Side-chain changes in a minibinder against a bacterial AAA family ATPase

The target is an AAA family ATPase from Bacilli, and the chain used here may be a single domain of the protein. The site is mostly helical, with a hydrophobic patch at one end and a more polar stretch at the other. All structures and effects below come from computational prediction, and none has been confirmed by experiment.

Target sequence: MTKKQKFIETKEYKRFAEFCDACIKYQYIGICYGQPGVGKTLSSRYYTNWDIIENQVNHRGWKDLANKTTDDILSVDKIFYTAPAEKQTRLSSDLHSINGSIDLGQKLHVLNKYEHEYSENFSDAFQDIELIIIDEIDRLKVQHLEQLRFIYDERDLAMVFIGMPGIEKKLSRYPQLYSRIGFAHEFDNLSNDETHHILEYKWQDLGVDLKLE

The starting binder has 70 residues: SEEIYKVLTQLVMVSLFMRDVASFIKEAASDGDDDEELKELAEMYQEALEDYFELMEELAELIEEEEESQ

The binder is two helices joined by an acidic loop. On its first helix, V12, M13, L16 and F17 cover the target patch formed by W62, L104, L108 and L111, while F24, E27 and D31 follow the polar stretch around target S93, H96 and S97. The second helix reaches target W62 through D51 and L55. Substitutions are always in the binder, and each mutant is built on and compared with the reference, the best design up to that point.

The first mutant, F24Y/E27P, ranks about level with the start. F24 lies against target H96, S97 and G100, whereas the tyrosine keeps only S97. Proline gives up the glutamate's packing on S93 and H96, and binder F17 loses target L104. Proline usually strains a helix too, so the contacts do not explain why so little changes.

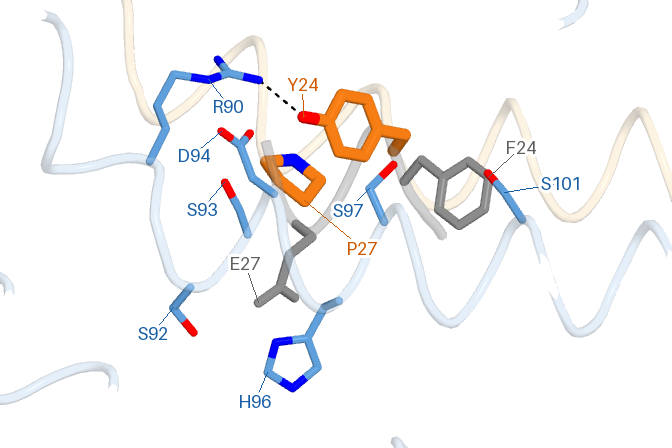
F24Y/E27P near target S93, H96 and S97, with old side chains in gray, new ones in orange and target residues in blue. The close-ups each come from a single predicted structure, whose polar contacts are dashed; some don't hold up in repeat predictions, and the text doesn't count them.

With M13F/F24M/D31N, predicted affinity falls sharply. The model cannot place this mutant with confidence, so we have only the old contacts to go on. M13 sits among target W62, L108, L111 and N112, where a rigid ring may fit less well than flexible methionine. The contacts of F24 and the hydrogen bonds from D31 to target S93 are also at stake.

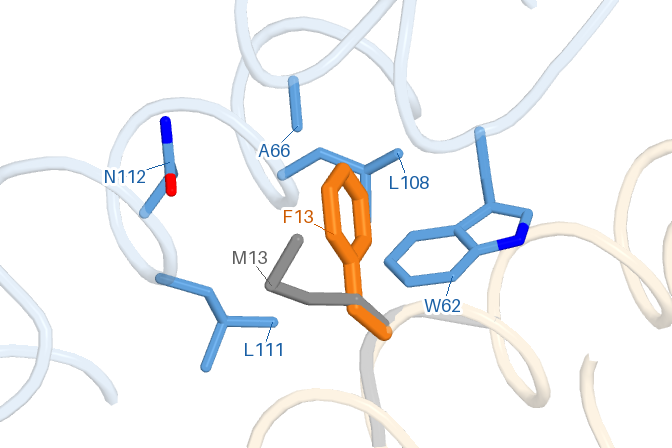
M13F laid onto the reference pose, beside target W62, A66, L108, L111 and N112.

T9V/E27R/D51A also ranks far worse and has no reliable binding mode. In the reference, T9 only grazes the target and E27 rests on S93 and H96, but D51 both packs against and hydrogen-bonds to target W62. Alanine cannot make that side-chain bond, a plausible cost, though the charge reversal at 27 could contribute.

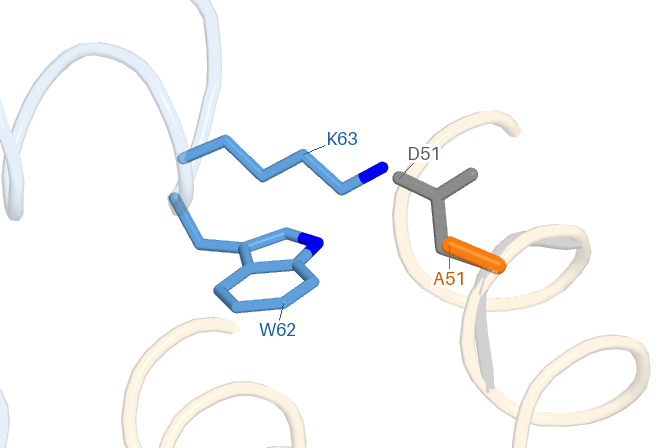
D51A overlaid on the reference pose, next to target W62 and K63.

D20S/F24Y/D33E leaves predicted affinity essentially unchanged. Serine removes a negative charge near target D103 but retains little of the packing on L104. Y24 hydrogen-bonds to target S97 and S101, and E33 forms a salt bridge with R90 while approaching the like charge of D94. Binder E27 also loses H96, so gains and losses may cancel.

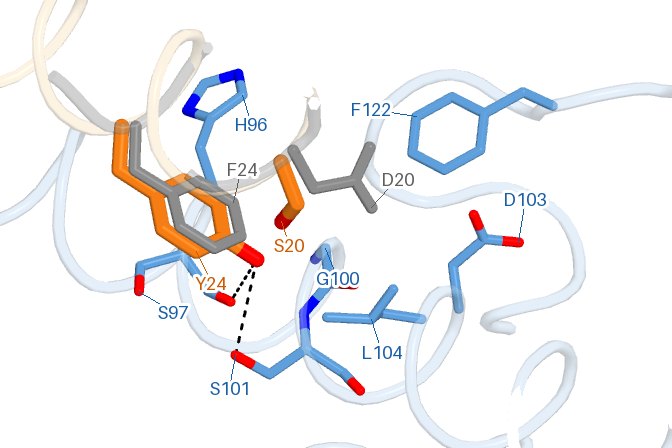
F24Y and D20S with target H96, S97, G100, S101, D103 and L104.

F17I/E37Y/A48W is much less likely to bind, by the model, which settles on no dependable pose. Isoleucine replaces a ring that lies on target G61, W62 and L104, and tyrosine removes the salt bridge from E37 to target R90. A48 just brushes W62, so a tryptophan there may crowd it. These effects cannot be separated here.

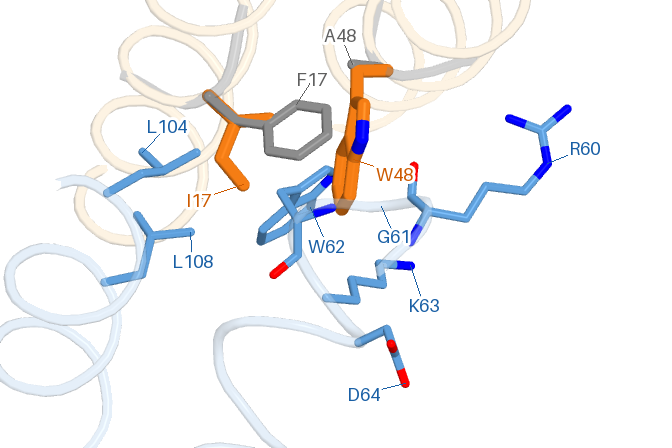
F17I and A48W superposed on the reference pose, near target G61, W62 and L104.

L16H/L55V is predicted to bind far more weakly, again without a trustworthy pose. L16 packs against target L108 and L55 against target W62. One substitution brings a polar ring to the hydrophobic patch, and the other shortens a side chain and makes it less suited to a helix. Either could loosen the fit.

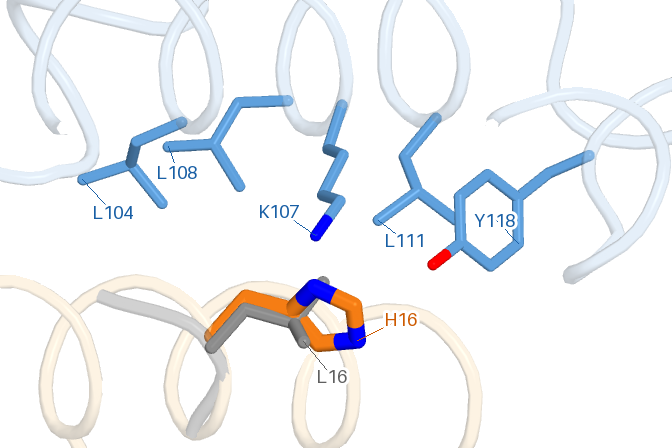
L16H placed on the reference pose, facing target L104, K107, L108 and L111.

For F17W/E27G/E37S, predicted affinity falls. Tryptophan keeps the contacts of F17 and adds target R60 and L65, but neither G27 nor S37 holds on to the target. Binder D33 picks up a salt bridge to R90 and L16 reaches target Y118, without making up the difference. The lost contacts and a flexible glycine within the helix are possible causes, though a wider footprint for tryptophan need not mean a better fit.

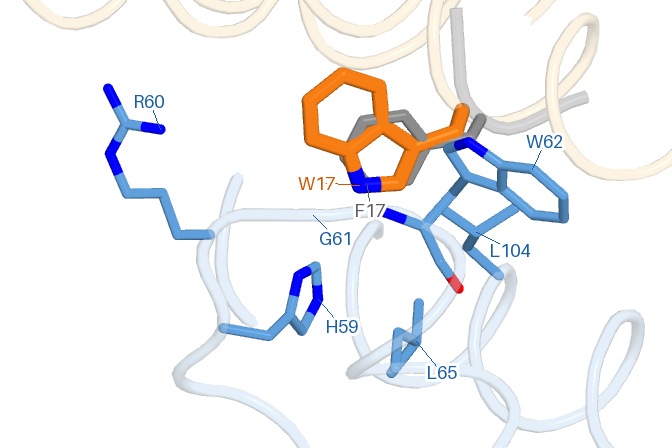
F17W among target H59, R60, G61, W62, L65 and L104.

F24N/E27F ranks better and becomes the reference. The ring in effect moves about one turn along the helix: N24 touches only target S97, while F27 covers S92 as well as the S93 and H96 that glutamate reached. Small serines probably leave room for a flat ring to lie close beside the histidine. Binder D20 is no longer near the like charge of D103, and D31 loses a hydrogen bond to S93. Neither substitution is tested alone, so the gain belongs to the pair.

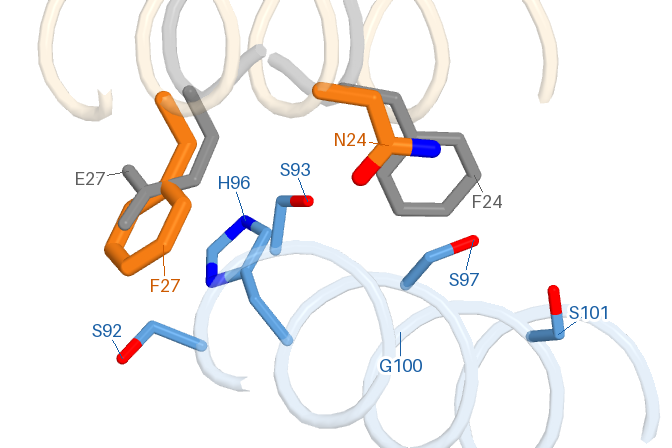
E27F and F24N along target S92, S93, H96 and S97.

On this background, F17Y/D20Y/E37Y is predicted to bind more tightly, and it takes over as the reference. Y17 keeps the phenylalanine's contacts with target H59, G61, W62 and L104. D20 packs only on L104, but Y20 spreads over S97, G100, S101 and L104 and hydrogen-bonds to S97. Y37 still lies against target R90, without the salt bridge, and binder R19 is no longer close to the positive K107.

Y20 is the most suggestive change, since glycine at target 100 leaves space for a ring and serine offers a partner for its hydroxyl. That would also fit the lack of gain in the D20S mutant, but it remains an inference. E37Y, meanwhile, has now appeared in mutants with opposite outcomes, so its company evidently matters.

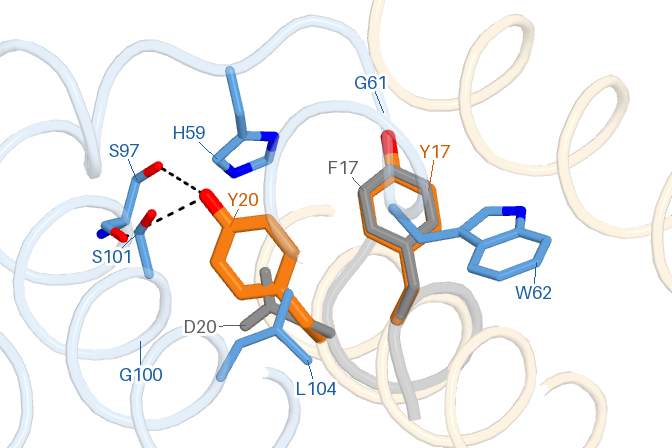
F17Y and D20Y against target H59, G61, W62, S97, G100, S101 and L104.

K6R/T9V makes no real difference to the ranking. Neither lysine nor arginine at 6 engages the target steadily, and valine turns the packing of T9 on target L111 into a glancing contact with L111 and E115. Its tolerance here makes T9V a less likely culprit in T9V/E27R/D51A.

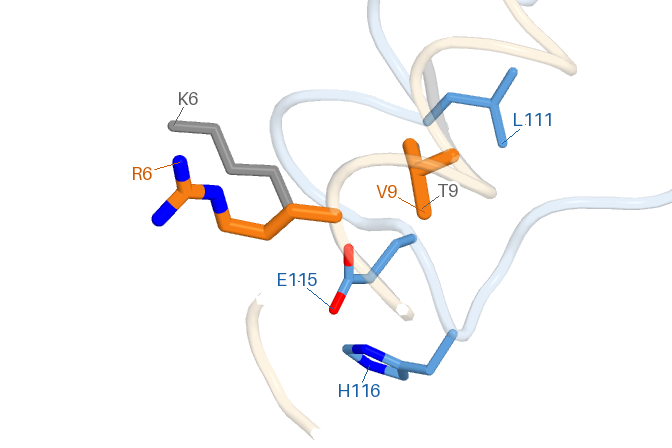
T9V and K6R near target L111, E115 and H116.

Predicted affinity holds steady with Y5R/L38V. Y5 packs on target H116 and E117 and hydrogen-bonds to the H116 backbone, and arginine exchanges this for a salt bridge to E115, apparently an even trade. Position 38 makes no lasting contact with either side chain.

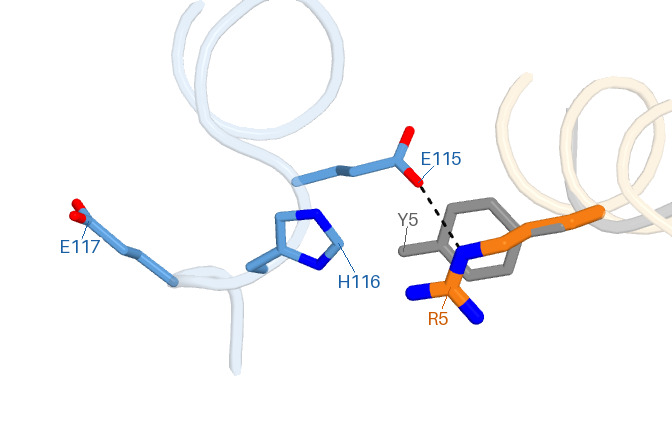
Y5R beside target E115, H116 and E117.

Y5R/K6R/D31N is about as likely to bind as the reference, by the model. This time R5 only skims target E115, and R6 stays free. D31 is by now a marginal contact, and asparagine gains hydrogen bonds to target S92 and S93 with no net benefit. D31N therefore seems a weaker suspect in M13F/F24M/D31N, although the background differs.

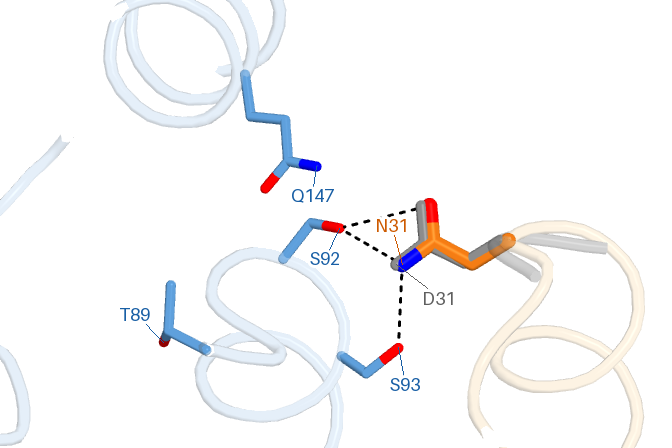
D31N with target T89, S92, S93 and Q147.

Y5R/K6R on its own also ranks alongside the reference. Neither arginine makes a persistent contact, and binder Y20 additionally touches target H59. Since the contacts of Y5 vanish without replacement at that position, they probably contribute little.

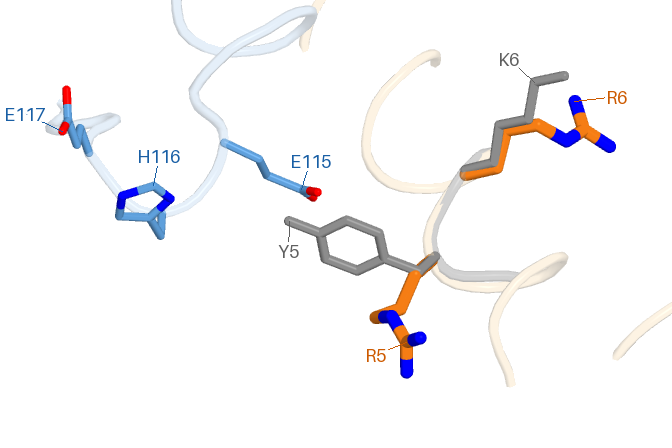
Y5R and K6R near target E115, H116 and E117.

Y5R/T9V/S69A gives no appreciable change in predicted affinity. R5 again trades the tyrosine's contacts for a salt bridge with target E115, V9 only grazes L111 and E115, and position 69 stays clear of the target. The salt bridge comes and goes across these mutants with no evident effect.

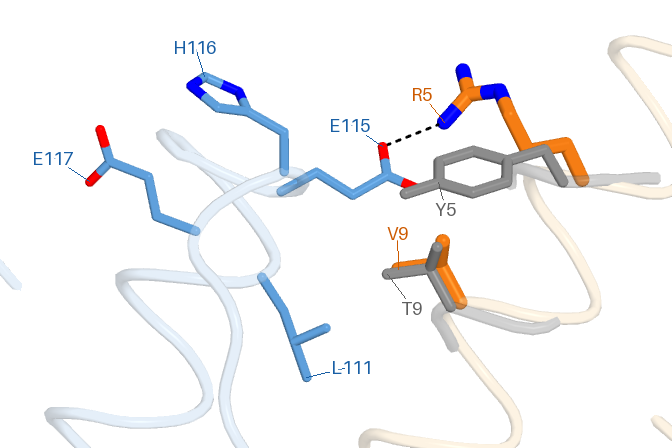
Y5R and T9V with target L111, E115, H116 and E117.

K6R/D34P ties with the reference. R6 remains unengaged, and proline replaces the salt bridge from D34 to target R90 with simple packing on the same arginine. A loop can often accommodate proline, and this charge pair appears dispensable.

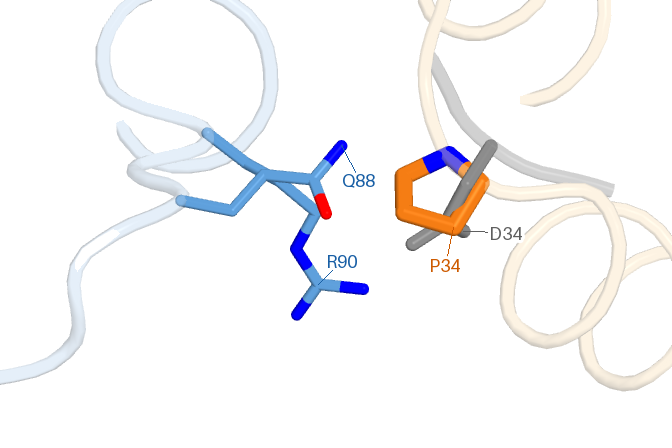
D34P next to target Q88 and R90.

The best design overall is thus the start plus F17Y/D20Y/F24N/E27F/E37Y. It ranks far better than the starting binder, and its interface is predicted with confidence.

Final sequence: SEEIYKVLTQLVMVSLYMRYVASNIKFAASDGDDDEYLKELAEMYQEALEDYFELMEELAELIEEEEESQ

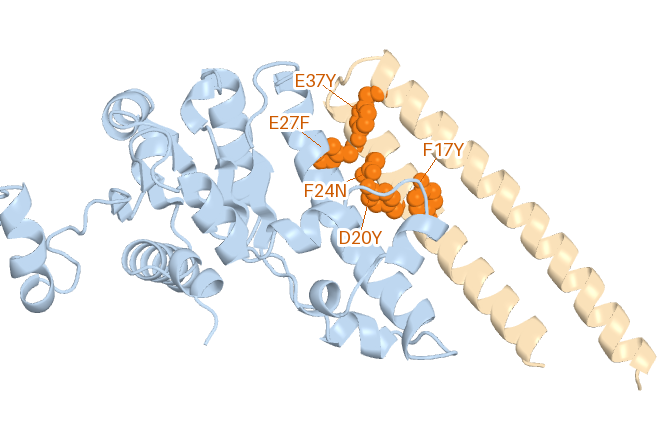
The final complex, with the target in pale blue, the binder in pale orange and the side chains that differ from the start as orange spheres.

The predictions favor a binder that covers the target's hydrophobic patch and continues that cover along the polar stretch. On the patch, this means keeping nonpolar V12, M13 and L16 against target L108 and L111, and phenylalanine or tyrosine at 17 against W62 and L104. Target W62 is further enclosed by binder Q10, V14, L55 and the hydrogen-bonding D51. Along the polar stretch, the favored combination is tyrosine at 20 over target S97 and G100, a smaller polar residue at 24 and phenylalanine at 27 against S92, S93 and H96, with tyrosine at 37 resting on R90.

The changes to avoid are those that disturb the packing around target W62 and L108. Every mutant altering binder 13, 16, 48, 51 or 55 ranks far worse, although each carries other substitutions too. Binder positions 5, 6, 9, 31 and 34 tolerate the changes tried on the best design, and extra salt bridges or hydrogen bonds at these edges bring no predicted gain.